Mutations in a nanobody designed against a DUF2470 domain-containing protein

Target, a DUF2470 domain-containing protein from a Candidatus Kaiserbacteria bacterium: MEKAVLYKVKPGQWNTWKEWCTEINTTLREEAILTLEEEQVLHELALGFSLGDDQYVIGFMQGECLPANTAHEINQKHRNMREQCLEKIDYAETLYNIQR

Starting binder, a 125-residue nanobody (VHH): QVQLQESGGGLVQAGGSLRLSCAASGHTSSIDIVGWFRQAPGKEREFVGAIDLVFDFLSYADSVKDRFTISRDNAKNTVYLEMNNLKPEDTAVYYCAALLELTTEEYRPAVYDYWGQGTQVTVSS

The predicted pose of the binder on its target:
Amino acid sequence: MEKAVLYKVKPGQWNTWKEWCTEINTTLREEAILTLEEEQVLHELALGFSLGDDQYVIGFMQGECLPANTAHEINQKHRNMREQCLEKIDYAETLYNIQR
Amino acid sequence: QVQLQESGGGLVQAGGSLRLSCAASGHTSSIDIVGWFRQAPGKEREFVGAIDLVFDFLSYADSVKDRFTISRDNAKNTVYLEMNNLKPEDTAVYYCAALLELTTEEYRPAVYDYWGQGTQVTVSS
């Protein structure tokens, strides 16, 4: 199953958020993969786009999506960065899902 | 196929604290949201707060904001409601409830799929 959430980026936080995402995708990548295995998440991605002067983020996960273990520092920092940089707007509804 | 069991209620003096537990059993991996509600005699069931277990968002009713905290222990399949600085108007039966989908309408009792039996909280002056 898949879950997705839409965020609006808070004023002035787009570069800060992208830098954190880069850190996840590079220096913290193996730690991130270990947390996905624990959470039974097969695929996680974050997508960003601009609309007018505003930036938005889509957070997406596929799998069982078990709750994150908050004892891991990477998960604590991720939550803190979301609270600093993002405002939750809504959850996404699955319209179709086709996998090869 | 989900069962919920509240515990931790009781009698406490105004200004005191209590921690309620909501233990889930059965098909717990399907639970997306756990909500806390309360009902005083002669009143409608009232939203207290909720936790989204997928993205880890918290929401609270304005009347309990800054006094109540929701937390979780994944290993025990348990969600907690920590109630601080309790007031006589917090006296009610407290219920936990489970929702098998994500929604921004978690404040509405009608959307919840499973309910616990409730635990009494009494705050004396």

The site comprised target strand residues K3, A4, V5, Y7, M61, K88 and Y91, helical residues R79 and R82, and a loop bearing P67 and A68. The starting binder met it mainly through CDR2, with additions from CDR1, CDR3 and the framework. All structures and outcomes below were model predictions, untested by experiment. Residues were numbered sequentially along each chain, not by an antibody scheme. Every mutation was made in the binder, and each trial was built on and compared with the best design so far, called the parent.

Trial 1. L53->V shortened a CDR2 leucine that only grazed target P67. Predicted affinity was essentially unaltered, and the starting design remained the parent. V53 rested against P67, while binder D56 and T104 settled against target R79 and D90, respectively. These small adjustments apparently added little, suggesting that either aliphatic side chain suited the spot beside the proline.

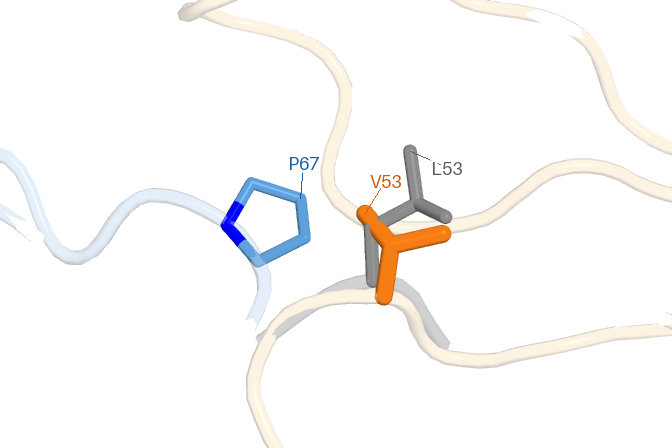
L53->V beside target P67, with the old side chain in gray, the new one in orange and target residues in blue. Here and below, any dashes link polar atoms that lie close in one sampled model; a bond that most other predictions lack is treated as absent in the text.

Trial 2. V54->A trimmed a CDR2 valine that lay against target K3. Relative to the parent, predicted binding persisted about unchanged, and the mutation was not kept. A54 still reached K3, so the two extra methyl groups of valine probably contributed little.

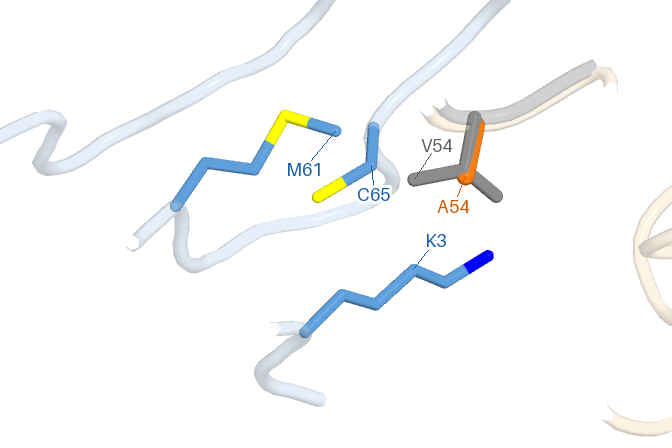
V54->A with target K3, M61 and C65.

Trial 3. F55->Y added a hydroxyl to the CDR2 ring that contacted target K3, A4, V5, M61 and Y91; the backbone of F55 also hydrogen-bonded to target R82. The modeled complex suggested that the mutation greatly loosened binding, and it was dropped. The variant could not be placed reliably on the target, so no new contacts could be read. A likely explanation was that the ring occupied a close-fitting, largely nonpolar pocket that poorly accommodated an added polar group.

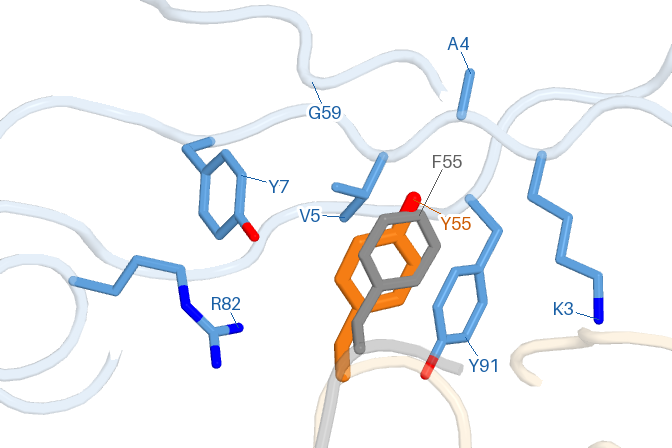
F55->Y with target K3, A4, V5, Y7, G59, R82 and Y91.

Trial 4. D32->Y + L53->I + V54->T altered the CDR1 aspartate that formed a salt bridge with target K3, along with the CDR2 residues beside target P67 and K3. Predicted binding deteriorated versus the parent, which was retained. Y32 and T54 both lay against K3, and I53 against P67. Salt bridges appeared from binder D56 to target R82 and from binder E106 to target K88, but evidently did not compensate. Loss of the charge pairing with K3 was a plausible cause, although no variant isolated it.

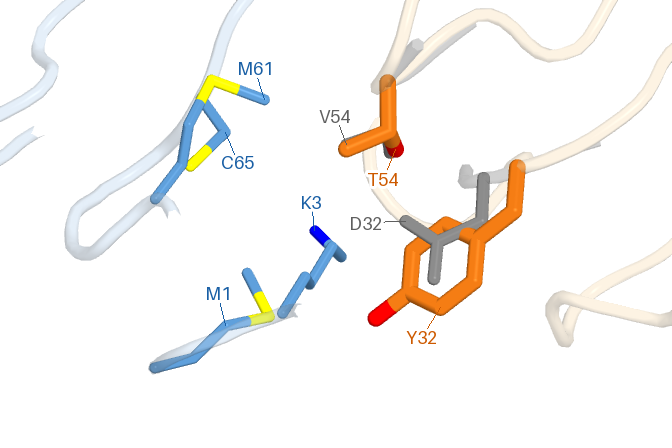
V54->T and D32->Y with target M1, K3, M61 and C65.

Trial 5. S29->K lengthened a CDR1 serine that had only faint contact with target E64 and L66. The variant was predicted to be neither stronger nor weaker than the parent and was set aside. K29 lay along L66 but formed no salt bridge with E64. A flexible side chain at the rim of the interface probably buried too little surface to matter.

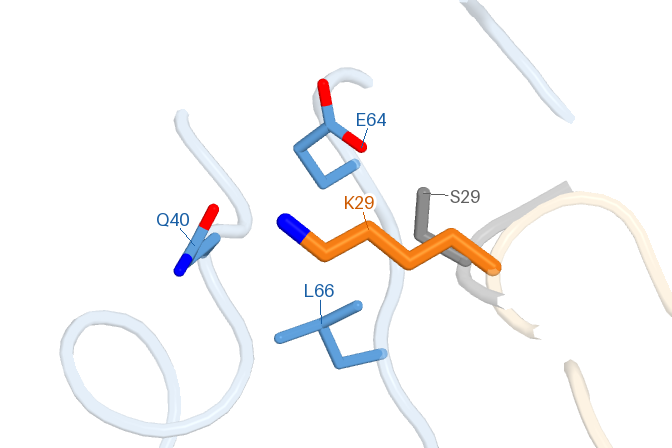
S29->K with target Q40, E64 and L66.

Trial 6. F57->Y added a hydroxyl to the CDR2 ring that sat against target Y7 and K88. With this mutation, the binder was expected to outbind the parent, and the variant became the new parent. Y57 kept both contacts and added a hydrogen bond to the K88 backbone. The salt bridges from binder D56 and E106 to target R82 and K88 also appeared, as in trial 4. The substitution that had been so costly in the model at position 55 probably helped here because the hydroxyl found a partner without displacing the ring.

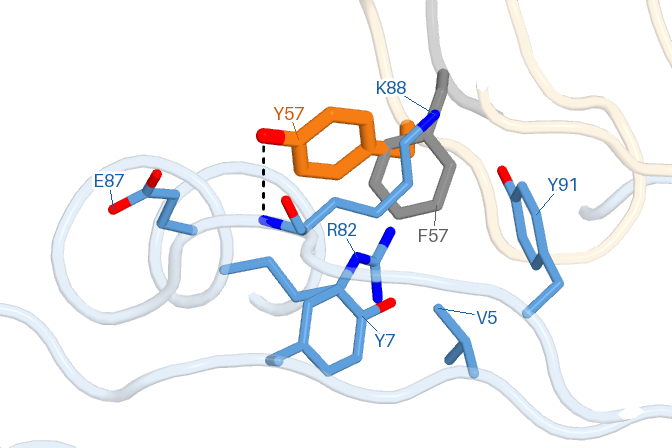
F57->Y with target V5, Y7, R82, E87, K88 and Y91.

Trial 7. S29->W + D52->W + L102->M changed one residue in each CDR. In the parent, S29 had no stable contact, D52 touched and hydrogen-bonded to target Y91, and L102 lay against target K3 and Y91. Predicted affinity was severely compromised, and the set was discarded. No reliable binding arrangement emerged. Replacing a small hydrogen-bonding acid with tryptophan may have crowded Y91, but the three effects could not be separated.

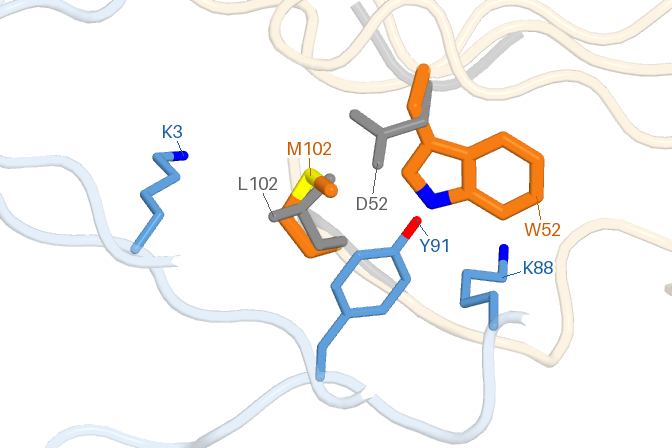
L102->M and D52->W, overlaid on the parent's pose, with target K3, K88 and Y91.

Trial 8. I51->F + F55->M + Y57->F + S59->R reworked CDR2. I51 and S59 had lightly brushed target R79 and K88, respectively, F55 had filled the pocket around target V5 and M61, and Y57 had bonded to the K88 backbone. Relative to the parent, predicted binding deteriorated sharply, and none of the mutations was kept. The model found no convincing placement. The set removed the pocket ring, undid the previous gain and put a positive charge near K88, any of which could have contributed.

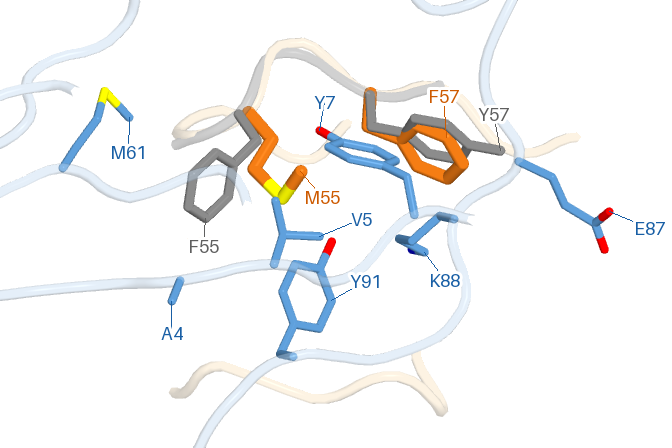
F55->M and Y57->F, overlaid on the parent's pose, with target A4, V5, Y7, M61, E87, K88 and Y91.

Trial 9. T104->G removed the side chain of a CDR3 threonine that leaned on target Y91. The modeled complex suggested tighter binding, and the variant became the parent. G104 only skimmed target K88, D90 and Y91, while binder F55 gained a contact with target G59. The contacts at position 104 did not explain the gain. The loop may have relaxed, or threonine's hydroxyl may have been poorly suited to this surface.

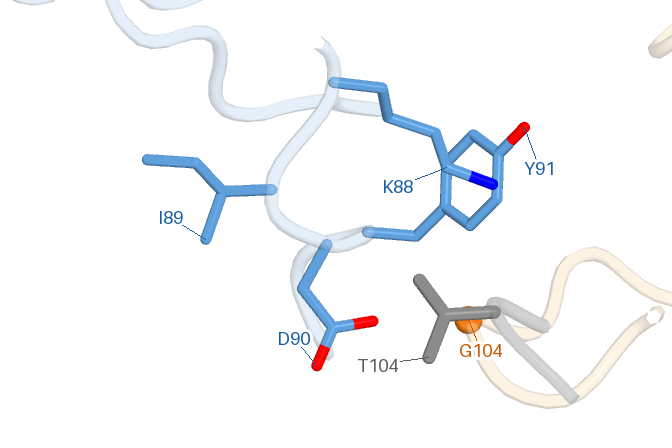
T104->G with target K88, I89, D90 and Y91.

Trial 10. Y107->D placed an acid at a CDR3 position that had no persistent contact with the target. Predicted binding held steady, and the parent was unchanged. D107 made no lasting contact either. Although the site was rich in lysine and arginine, a negative charge out of their reach apparently offered nothing.

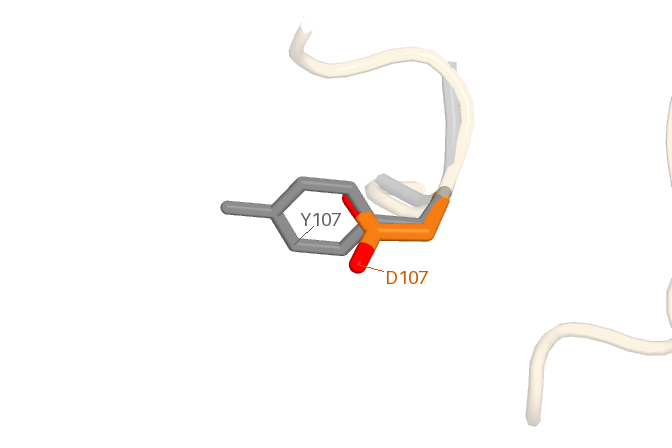
Y107->D, with no target residue close enough to be drawn.

Trial 11. I51->L + F55->L + G104->D replaced the residue grazing target R79, the pocket phenylalanine, and the glycine near target K88, D90 and Y91. The variant was predicted to be a far weaker binder than the parent and was not carried forward. Its position on the target was too uncertain to yield contacts. Leucine may have preserved the nonpolar character of F55 without matching its flat shape, and D104 may have been repelled by target D90. Neither effect was tested alone.

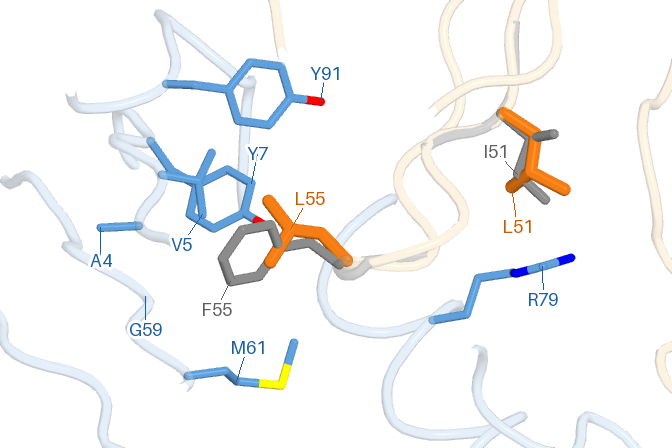
F55->L and I51->L, overlaid on the parent's pose, with target A4, V5, Y7, G59, M61, R79 and Y91.

Trial 12. Y57->D + L99->A + G104->V replaced the tyrosine against target Y7 and K88, a CDR3 leucine without stable target contact, and the glycine beside target K88, D90 and Y91. With all three included, the binder was expected to outbind the parent, and the variant took its place. D57 formed salt bridges with target R82 and K88 and a hydrogen bond to Y7. V104 nestled against K88, D90 and Y91, whereas A99 stayed clear of the target. Binder D52 gained a salt bridge to K88, and the backbone of binder D56 a hydrogen bond to target R79. The D56 bridge to R82 was lost, as were the contacts of binder F55 and L102 with target G59 and K3. An acid between two basic residues and a fuller nonpolar fit at 104 were both plausible sources of the gain.

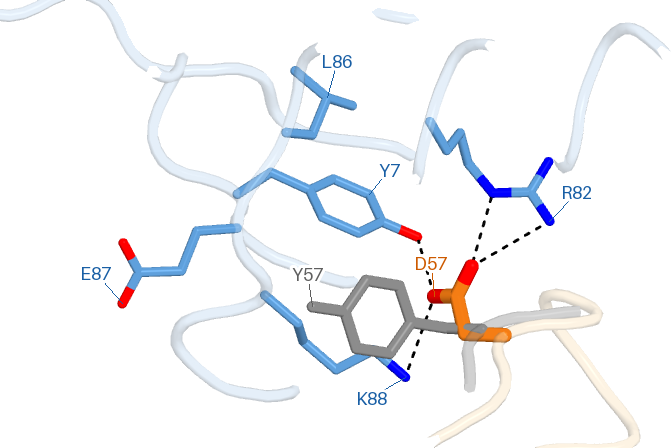
Y57->D with target Y7, R82, L86, E87 and K88.

Trial 13. I51->D + D52->E + A110->S + D113->N changed two residues each in CDR2 and CDR3. I51 had grazed target R79, D52 had engaged target K88 and Y91, and the CDR3 pair had made no steady contact. Predicted affinity improved, and all four mutations passed into the new parent. E52 kept the interactions of D52, D51 remained only marginally in touch with R79, and S110 and N113 stayed off the target. Binder D56 recovered its salt bridge to target R82, and binder L102 its contact with target K3. The mutated residues' own contacts did not account for the result, which may have reflected slightly better seating of the loops.

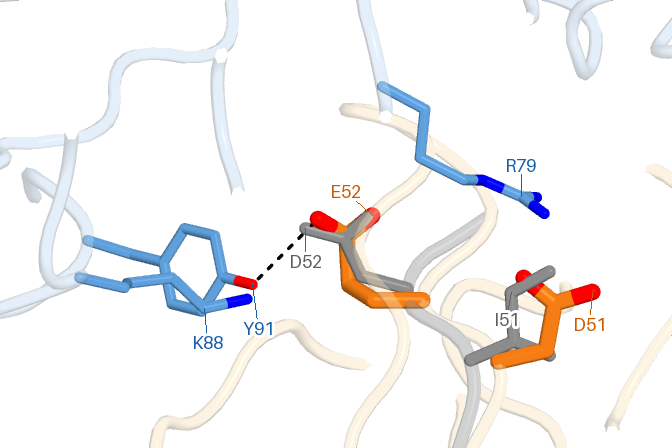
D52->E and I51->D with target R79, K88 and Y91.

Trial 14. L53->T + F55->L + D57->T + V104->L altered the leucine on target P67, the pocket phenylalanine, the acid bridging target R82 and K88, and the valine against target K88, D90 and Y91. Relative to the parent, predicted binding fell steeply, and the set was rejected. No dependable complex was obtained. Losing both the ring at 55 and the charge at 57 probably removed much of the central interface, although individual contributions remained unknown.

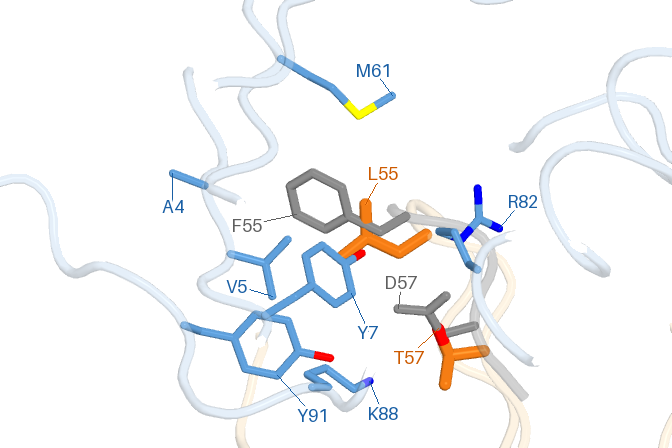
F55->L and D57->T with target A4, V5, Y7, M61, R82, K88 and Y91.

Trial 15. F55->I put a branched aliphatic side chain in place of the ring contacting target K3, A4, V5, M61 and Y91. The modeled complex suggested much looser binding, and the parent was kept. I55 retained the backbone hydrogen bond to target R82 but, of the pocket residues, reached only Y91. Binder E52 also lost its packing against Y91, binder D56 its bridge to R82, and binder D57 its hydrogen bond to target Y7. This single mutation indicated that hydrophobicity alone was insufficient. The ring probably both filled the pocket and positioned its polar neighbors.

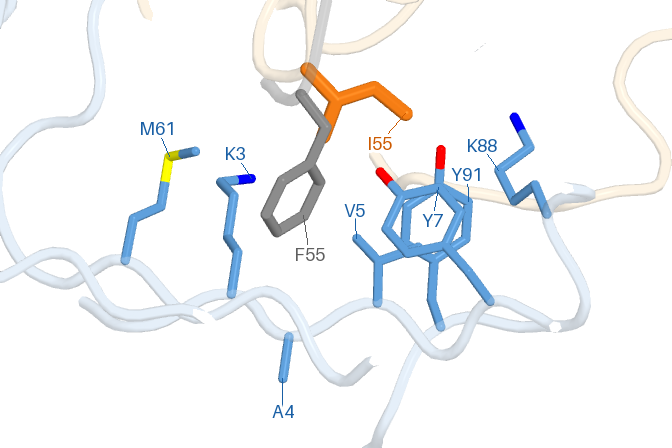
F55->I with target K3, A4, V5, Y7, M61, K88 and Y91.

Trial 16. L53->F + D57->N + T103->W enlarged the residue on target P67, neutralized the acid paired with target R82 and K88, and enlarged a CDR3 threonine that brushed target Y91. Predicted binding deteriorated markedly versus the parent, and the mutations were dropped. F53 stayed on P67, and W103 lay against target Y91 and E93. N57 hydrogen-bonded to target Y7, R82 and Y91, but the salt bridges of D57 were gone. Binder F55 regained target G59 and binder E106 paired with K88, while binder V104 lost Y91 and the binder D56 backbone lost its bond to target R79. The missing charge was a plausible cause, as was displacement of V104 by the adjacent tryptophan.

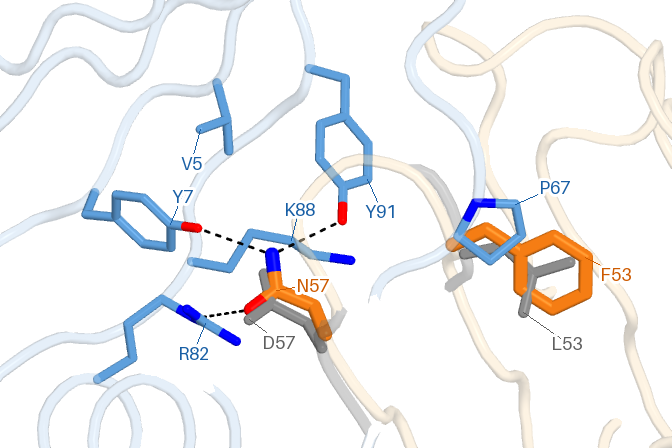
D57->N and L53->F with target V5, Y7, P67, R82, K88 and Y91.

Trial 17. L53->I + F55->Y + L102->R changed the leucine on target P67, the pocket phenylalanine, and the CDR3 leucine against target K3 and Y91. The variant was predicted to be a much weaker binder than the parent and was not adopted. I53 kept its contact. Y55 hydrogen-bonded to the target backbone at K3 and G59 but no longer touched A4 or Y91. R102 kept the leucine's contacts while bringing a positive charge close to K3. Binder E52 lost its hydrogen bond to Y91, and binder D56 its backbone bond to target R79 and its bridge to target R82. Given trial 3, the tyrosine was probably detrimental even with its hydroxyl satisfied, and charge repulsion may have added to the loss.

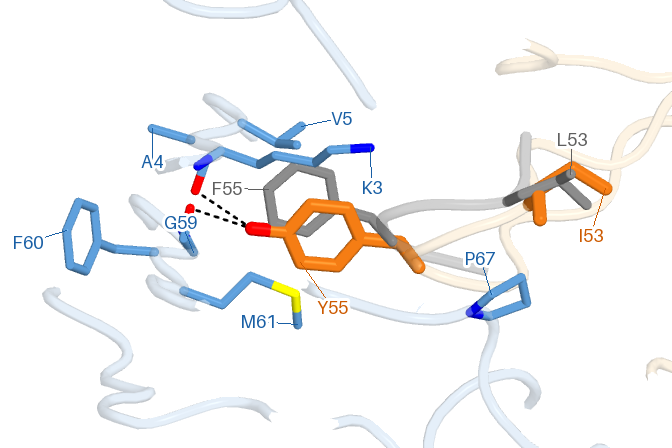
F55->Y and L53->I with target K3, A4, V5, G59, F60, M61 and P67.

The best design overall came from trial 13: QVQLQESGGGLVQAGGSLRLSCAASGHTSSIDIVGWFRQAPGKEREFVGADELVFDDLSYADSVKDRFTISRDNAKNTVYLEMNNLKPEDTAVYYCAAALELTVEEYRPSVYNYWGQGTQVTVSS

It differed from the start by I51->D + D52->E + F57->D + L99->A + T104->V + A110->S + D113->N. Its interface was modeled with confidence, and its predicted binding was far stronger than that of the starting design.

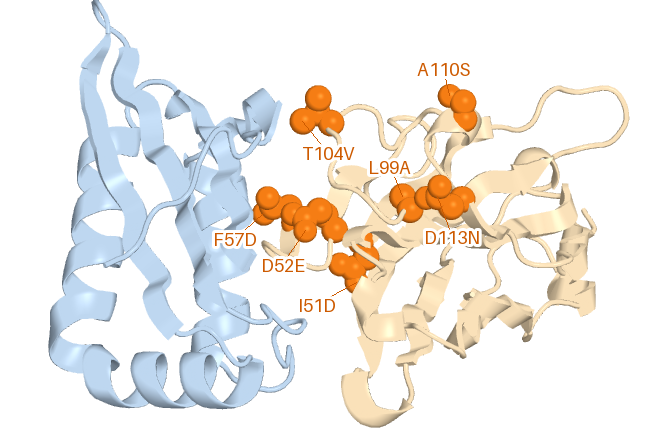
The final complex, with the target in pale blue, the binder in pale orange and side chains that differ from the start as orange spheres.

The predictions favored, above all, phenylalanine at binder position 55, set among target K3, A4, V5, M61 and Y91. Around it they favored acids within reach of the target's basic residues: binder D32 at K3, E52 at K88, D56 at R79 and R82, and D57 at R82 and K88. Position 57 also benefited from tyrosine over phenylalanine, consistent with a preference for a polar group there. Binder L102 and V104 provided nonpolar cover around target Y91, although glycine also served at 104. Framework R72 and N74 hydrogen-bonded to the target loop at P67 and A68 but were never varied. Conservative changes at binder positions 53 and 54 mattered little, as did K29 and D107.

The clearest thing to avoid was replacing F55, since every variant that did so was predicted to bind far more weakly. On evidence from combined mutations only, the predictions also argued against removing the acids at 32 or 57, putting a bulky residue at 52, or placing positive charge near target K3 or K88.